Reading a nanobody interface through its substitutions

The target is a predicted metal-binding protein from Bacillota, or possibly one domain of it: MKNIAILTCLKANDVCTGASCLDAFYNKKGFFTQYTNDDTKLVAFWTCNGCDEVLLNNQEGLLEKLERILSVKTDIVHVGICTEIIDEQTHKKVLCPKIQEIVDFLQKNNIKVVFGTHK

The starting binder is a nanobody of 122 residues: DVQLVESGGGLVQPGGSLRLSCAASGFTDDDNTMGWFRQAPGKEREFIGAIVVRTDYTMYAVSVKGRFTISRDNSKNTLYLQMNSLRPEDTAVYYCAARPIVDDERDRKDYWGQGTLVTVSS

Predicted starting complex, target first:
Amino acid sequence: MKNIAILTCLKANDVCTGASCLDAFYNKKGFFTQYTNDDTKLVAFWTCNGCDEVLLNNQEGLLEKLERILSVKTDIVHVGICTEIIDEQTHKKVLCPKIQEIVDFLQKNNIKVVFGTHK
Amino acid sequence: DVQLVESGGGLVQPGGSLRLSCAASGFTDDDNTMGWFRQAPGKEREFIGAIVVRTDYTMYAVSVKGRFTISRDNSKNTLYLQMNSLRPEDTAVYYCAARPIVDDERDRKDYWGQGTLVTVSS
């Protein structure tokens, strides 16, 4: 049994229902094809706390989310492509700084991170 | 029962340093988060930073990142807050806190110390 979580961008919720990520997870498509021979459980579908300046500074709230990810024994977090932004100076896609902070926490806590869901 | 006792508060000049201690007892495992908060008179309690006990991963409020450092001595079950480059606006009562890592946020129970006063003044 592998405990899998999906991490997406809060801002993407303006237009995204998560349907493609969920479909890929349940039908083992996209980046979930690696689990064809595994039993999997979706333990969380979550986001950062957003890009609003007040929300950016809510480190206490972020810590609560991170504690929950630990408490549900998460093995692997798949990060959606909606978490990428364009760097103004290089014009390259980079991971959102708030999501990068979460990824750093996950890796320090021995949780595997996969960049991709349905695509 | 979990008990937290802060110490190390006092008067310090601007630009100075101070280290706070929090002696912890009554924990049955290391599945918890420990941290520091502060409250100045007439203001809401402010999160300073925290450490995940099992892995020693630390997080800090933006207002103190780079100036304050959280560390822990597992052999003494003591949490520390090293405060450098202190400013008058850092004047507050500083509280140690702990929280078990739990499945349901509604089952969360926070433990708090009594606080220690830090005054930054000429």
């Amino acid at each position: 049994m592998k405990n899998i979580a999906i991490l997406t961008c809060l801002k993407a919720n303006d237009v995204c229902t998560g349907a493609s990520c969920l479909d890929a997870f349940y039908n083992k498509k996209g980046f979930f094809t690696q689990y064809t021979n595994d039993d999997t459980k979706l333990v969380a579908f979550w986001t950062c706390n957003g890009c609003d300046e007040v929300l950016l500074n809510n480190q206490e709230g972020l810590l609560e989310k991170l504690e929950r990810i630990l408490s549900v024994k998460t093995d692997i977090v798949h990060v959606g492509i909606c978490t990428e932004i364009i760097d103004e100076q290089t014009h390259k896609k980079v991971l959102c700084p708030k999501i990068q902070e979460i990824v750093d926490f996950l890796q320090k806590n021995n949780i595997k991170v996969v960049f991709g869901t349905h695509k | 029962d979990v008990q937290l006792v802060e110490s190390g508060g006092g008067l310090v000049q601007p630009g100075g340093s101070l280290r706070l201690s929090c002696a912890a007892s009554g924990f049955t495992d290391d599945d918890n988060t420990m941290g520091w908060f502060r409250q100045a008179p007439g203001k809401e309690r402010e999160f300073i930073g925290a450490i995940v006990v099992r892995t020693d991963y630390t997080m800090y409020a933006v207002s103190v990142k780079g100036r304050f450092t959280i560390s822990r001595d597992n052999s003494k079950n003591t949490l520390y807050l090293q405060m450098n480059s202190l400013r008058p606006e850092d004047t507050a009562v500083y509280y140690c806190a702990a929280r078990p890592i739990v499945d349901d946020e509604r089952d969360r129970k926070d433990y708090w110390g009594q606080g220690t006063l830090v005054t930054v003044s000429s």

The site on the target is mostly helical. Leu62, Leu63, Leu66, Leu70 and Phe105 form a hydrophobic patch, accompanied by acidic Glu60, Glu64 and Glu67, basic Arg68 and Lys108, and polar Gln59, Ser71 and Asn109. Numbering runs sequentially along each chain and follows no antibody scheme.

All structures and outcomes here are computed predictions, not measurements. Each design makes substitutions in the template, the best binder so far, and is compared with it.

In CDR3 of the starting binder, Arg108 forms a salt bridge with target Glu64. Does R108Y compromise predicted binding? Yes, it does. The variant cannot be docked with confidence, so its contacts are unknown, but losing a positive charge beside an acidic surface is a likely cause.

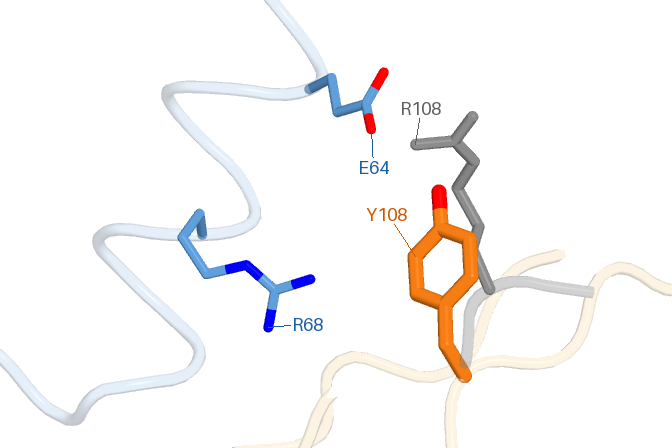
R108Y is shown with target Glu64 and Arg68, with the old side chain in gray, the new one in orange and target residues in blue. Here and below, any dashes link polar atoms that lie close in one sampled model; the discussion ignores those that don't recur across predictions.

Asp103, also in CDR3, only grazes target Ser71 and Val72. What is the predicted effect of D103L on binding? Positive, and this design becomes the template. Leucine packs against target Val72. The gain could come from that contact or from removing a carboxylate that has no charged partner.

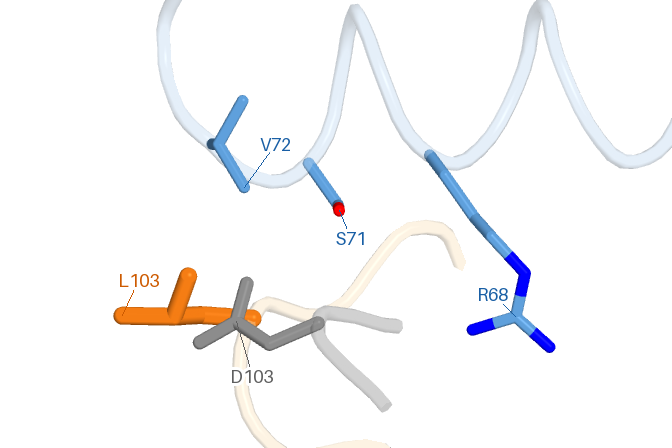
D103L is shown with target Arg68, Ser71 and Val72.

With Leu103 now against target Val72, would L103A make the binder worse or better? Neither, by prediction, so leucine stays. Alanine gives up the packing, while its backbone hydrogen-bonds to target Arg68. This suggests that removing aspartate matters more than adding leucine.

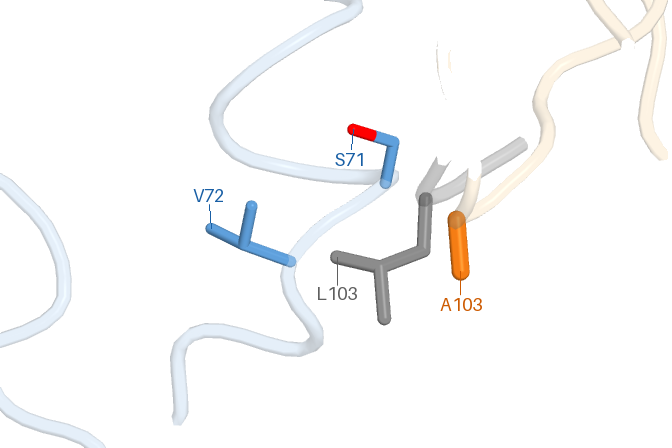
L103A is shown with target Ser71 and Val72.

In CDR2, Tyr57 rests on target Phe105 and Lys108, and Met59 on target Gln59, Leu62, Leu63 and Leu66. Would Y57W with M59I give a stronger or a weaker candidate? Stronger, the prediction suggests, and both enter the template. Trp57 contacts target Leu66 and Phe105, while Ile59 keeps all of methionine's partners except Leu66. Binder Tyr60 gains a backbone hydrogen bond to target Gln59, though binder Val52 leaves target Phe105 and binder Thr55 loses its hydrogen bond to target Asn109. The larger ring and branched neighbour may fit the hydrophobic patch better, but neither can be credited alone.

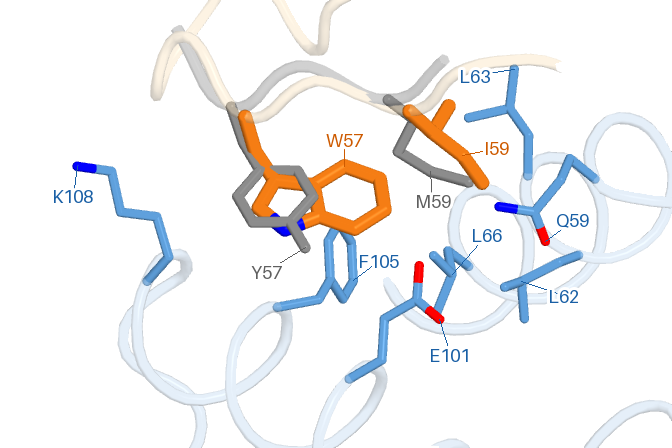
Y57W and M59I are shown with target residues including Gln59, Leu62, Leu63, Leu66, Phe105 and Lys108.

In CDR3, Arg99 makes a salt bridge with target Glu67, and Ile101 lies against target Glu67, Leu70 and Ser71. Do R99P and I101V together compromise binding? Yes, severely, in the prediction. No reliable arrangement of the complex emerges. Proline removes a charge and constrains the backbone, while valine offers less packing surface; either could contribute.

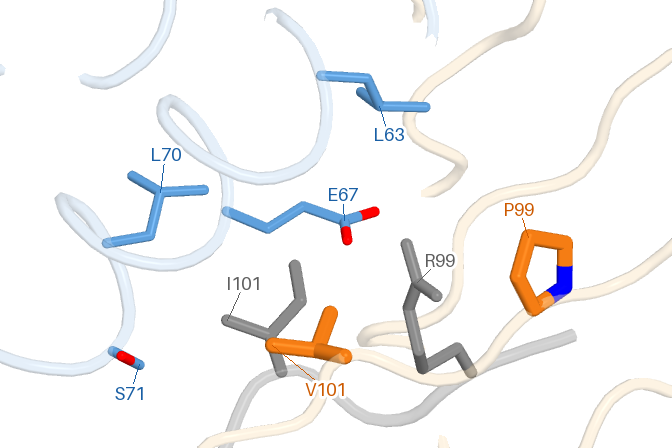
R99P and I101V are shown with target Leu63, Glu67, Leu70 and Ser71.

R99K alone replaces the same arginine that pairs with target Glu67. What is its expected effect on binding? Negative. Lysine pairs with target Glu60 instead, and the design falls behind even though binder Arg108 no longer sits close to the like charge of target Arg68. Positive charge alone seems insufficient: arginine's reach and broad guanidinium group may be what engage Glu67.

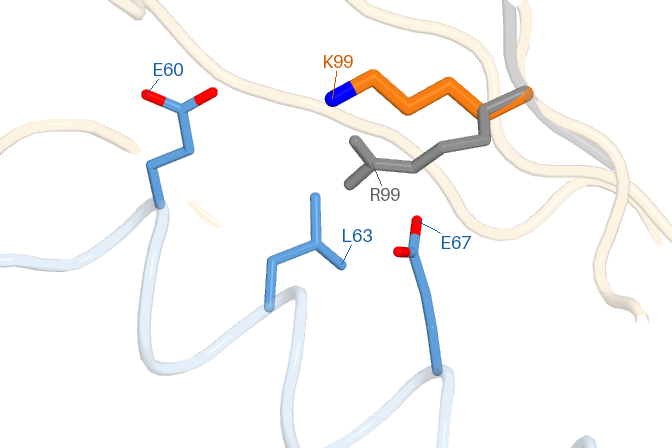
R99K is shown with target Glu60, Leu63 and Glu67.

Binder Trp57 covers target Leu66 and Phe105. Would W57D make modelled binding worse or better? Worse. Aspartate contacts target Phe105 and Lys108 and hydrogen-bonds to Asn109, but misses Leu66. Binder Ala50, Val52 and Thr55 gain contacts, while Thr55 comes off target Lys108 and binder Arg108 loses a salt bridge that the template makes with target Glu67. A small charged group is probably a poor cover for this hydrophobic surface.

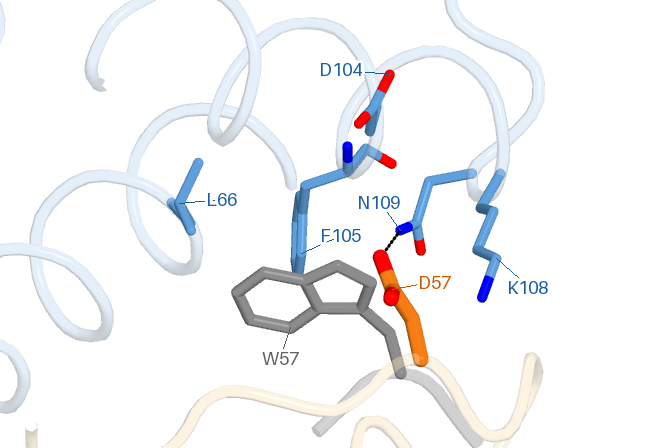
W57D is shown with target Leu66, Asp104, Phe105, Lys108 and Asn109.

Thr55 in CDR2 leans on target Lys108 and Asn109. Is the T55S variant a stronger or a weaker candidate? Stronger, as computed, and it becomes the template. Serine stays against Lys108 and recovers the hydrogen bond to Asn109. Without threonine's methyl group, the hydroxyl may orient more easily in this version of the loop.

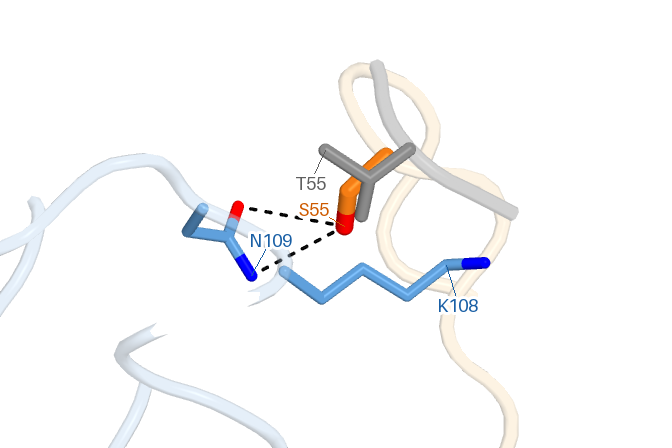
T55S is shown with target Lys108 and Asn109.

Ala50 in CDR2 just brushes target Leu63. Does A50V compromise predicted binding? Yes, by a wide margin. Valine packs against Leu63, but binder Thr33, Phe37 and Ile101 lose their packing with target Leu63, Glu60 and Glu67, respectively. The added bulk appears to wedge the surfaces apart.

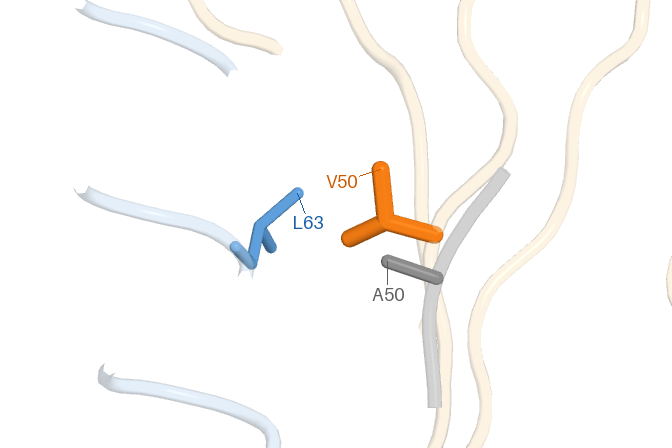
A50V is shown with target Leu63.

A50Y puts an aromatic ring in place of that same alanine beside target Leu63. What is its computed effect on binding? Strongly negative. There is no trustworthy structure to inspect, but alongside the valine result it suggests that this position has little spare room.

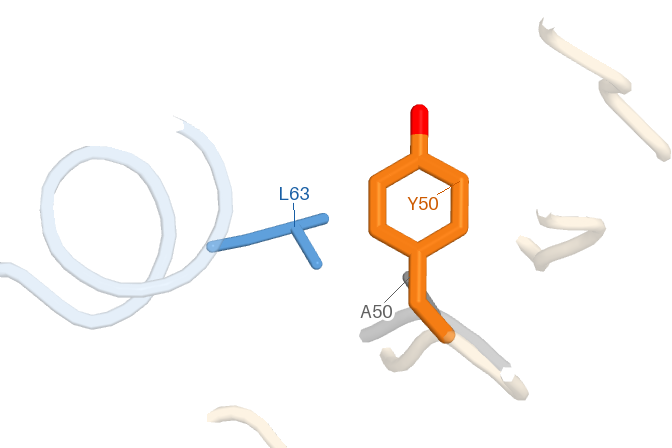
A50Y is shown with target Leu63.

Asp31 in CDR1 hardly reaches target Lys73, while binder Ser55 engages target Lys108 and Asn109. Would D31Y with S55N make binding worse or better? Far worse, by prediction. Tyr31 hydrogen-bonds to the backbone of target Leu70, and Asn55 keeps serine's contacts and adds a bond to the backbone of target Lys108. However, binder Arg108 loses its bridge to target Glu67, and binder Glu105 packs against target Arg68 while approaching the like-charged Glu64. Poorer charge pairing may outweigh the new bonds, though neither substitution can be singled out.

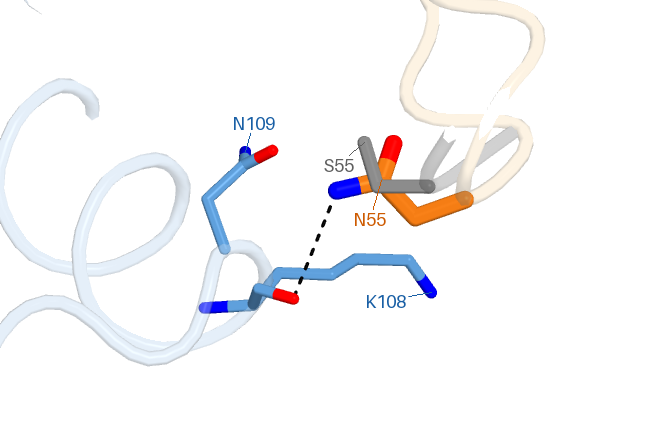
S55N is shown with target Lys108 and Asn109.

Binder Ile59 sits on target Gln59, Leu62 and Leu63, and binder Arg99 pairs with target Glu67. Would I59V with R99E be a stronger or a weaker candidate? Much weaker, the prediction indicates. Its placement on the target is uncertain. Repulsion between the new glutamate and Glu67 is plausible, but the shorter valine may share the blame.

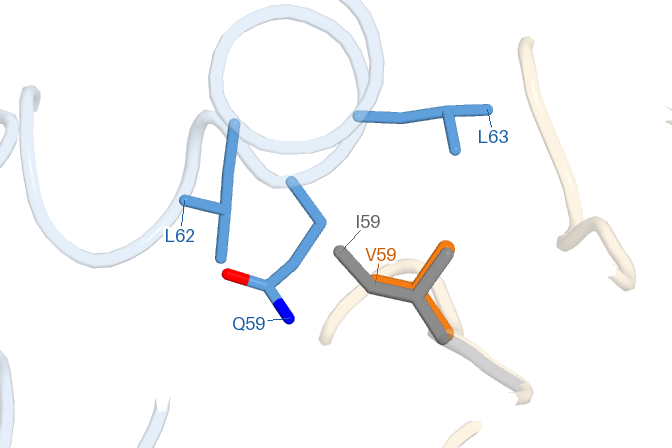
I59V is shown with target Gln59, Leu62 and Leu63.

In the current template, Leu103 only skims target Ser71 and Val72. Does L103W compromise binding? No, predicted binding is about the same, and leucine is kept. Tryptophan packs against Val72 without evident benefit, which again suggests that side-chain size matters little here.

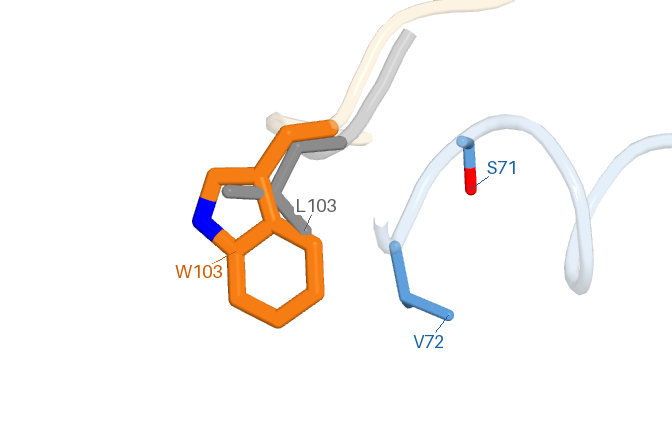
L103W is shown with target Ser71 and Val72.

Binder Ser55 contacts target Lys108 and Asn109, and binder Arg108 bridges target Glu64 and Glu67, close to Arg68. What is the modelled effect of S55N with R108Y? Strongly negative. Asparagine preserves serine's contacts, while tyrosine trades the salt bridges for packing and a hydrogen bond with target Arg68. The earlier R108Y result points to the lost charge, although S55N may add to the cost.

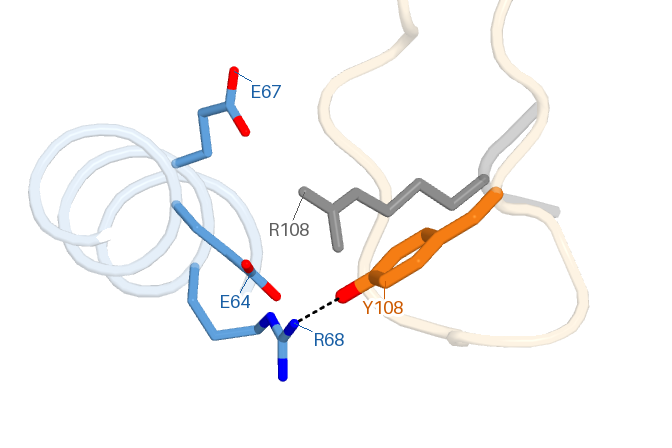
R108Y is shown with target Glu64, Glu67 and Arg68.

S55D replaces the serine bonded to target Asn109, and I59N the isoleucine on target Gln59, Leu62 and Leu63. Would the pair make binding worse or better? Far worse, as computed. The new contacts cannot be read reliably. A polar amide should suit the leucines poorly, but its effect cannot be separated from that of the aspartate.

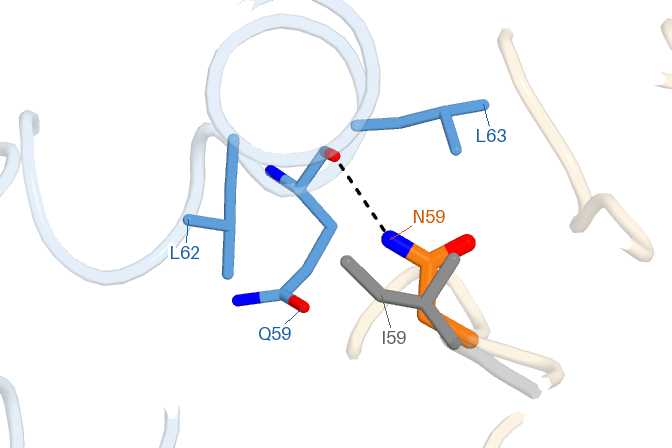
I59N is shown with target Gln59, Leu62 and Leu63.

Asp56 in CDR2 makes only glancing contact with target Lys108. Is the D56Q variant a stronger or a weaker candidate? Neither; it is predicted to be roughly equivalent, and the template stands. Glutamine finds no consistent partner, and binder Ile101 loses its packing with target Glu67 at no clear cost. The substituted side chain probably contributes little to the interface.

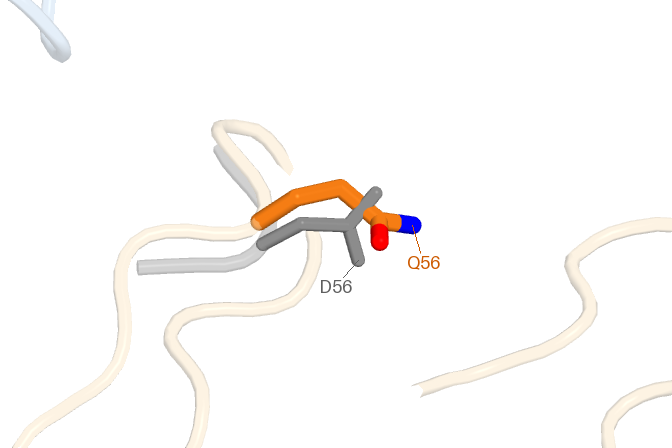
D56Q is shown with no target residue near enough to draw.

Val52 in CDR2 lightly meets target Leu63, Leu70, Phe105 and Asn109, and Glu105 in CDR3 forms a salt bridge with target Arg68. Do V52A and E105D together compromise predicted binding? Yes, greatly. No dependable model of the complex results. Both side chains are shorter, so alanine might leave a gap, aspartate might fall short of Arg68, or both.

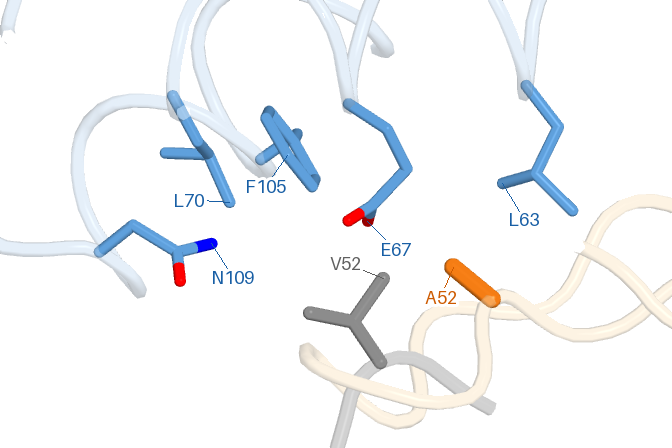
V52A is shown with target Leu63, Glu67, Leu70, Phe105 and Asn109.

The best design overall carries T55S, Y57W, M59I and D103L. It ranks far above the start, and its interface is predicted with moderate confidence.

Its sequence is: DVQLVESGGGLVQPGGSLRLSCAASGFTDDDNTMGWFRQAPGKEREFIGAIVVRSDWTIYAVSVKGRFTISRDNSKNTLYLQMNSLRPEDTAVYYCAARPIVLDERDRKDYWGQGTLVTVSS

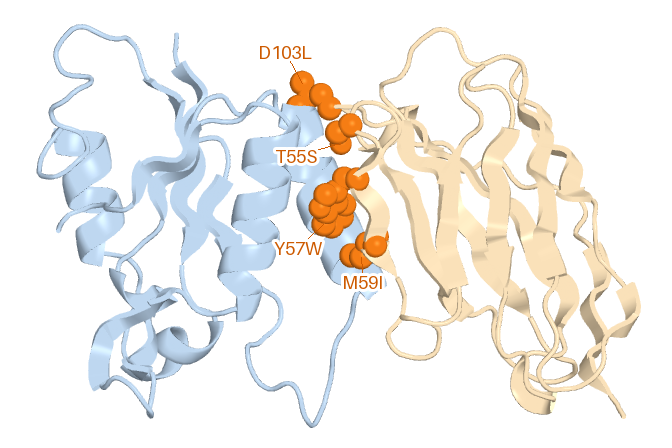
The whole final complex is shown with the target in pale blue, the binder in pale orange and the side chains that differ from the start as orange spheres.

Against this target, the predictions favor hydrophobic cover for the patch of leucines and Phe105. Binder Trp57 and Ile59, which improve the design as a pair, supply it along with Ile101 and framework Phe47. At the edge, they favor a small hydroxyl side chain, binder Ser55, that can bond to target Asn109.

They also favor long, complementary charged side chains: binder Arg99 against target Glu67, binder Arg108 against target Glu64 and Glu67, and, on less direct evidence, binder Glu105 against target Arg68. Binder position 103 accepts alanine, leucine or tryptophan about equally, and position 56 tolerates glutamine. The binder changes they disfavor are enlarging Ala50, putting aspartate at 57 or 103, and replacing either arginine, even with lysine at 99.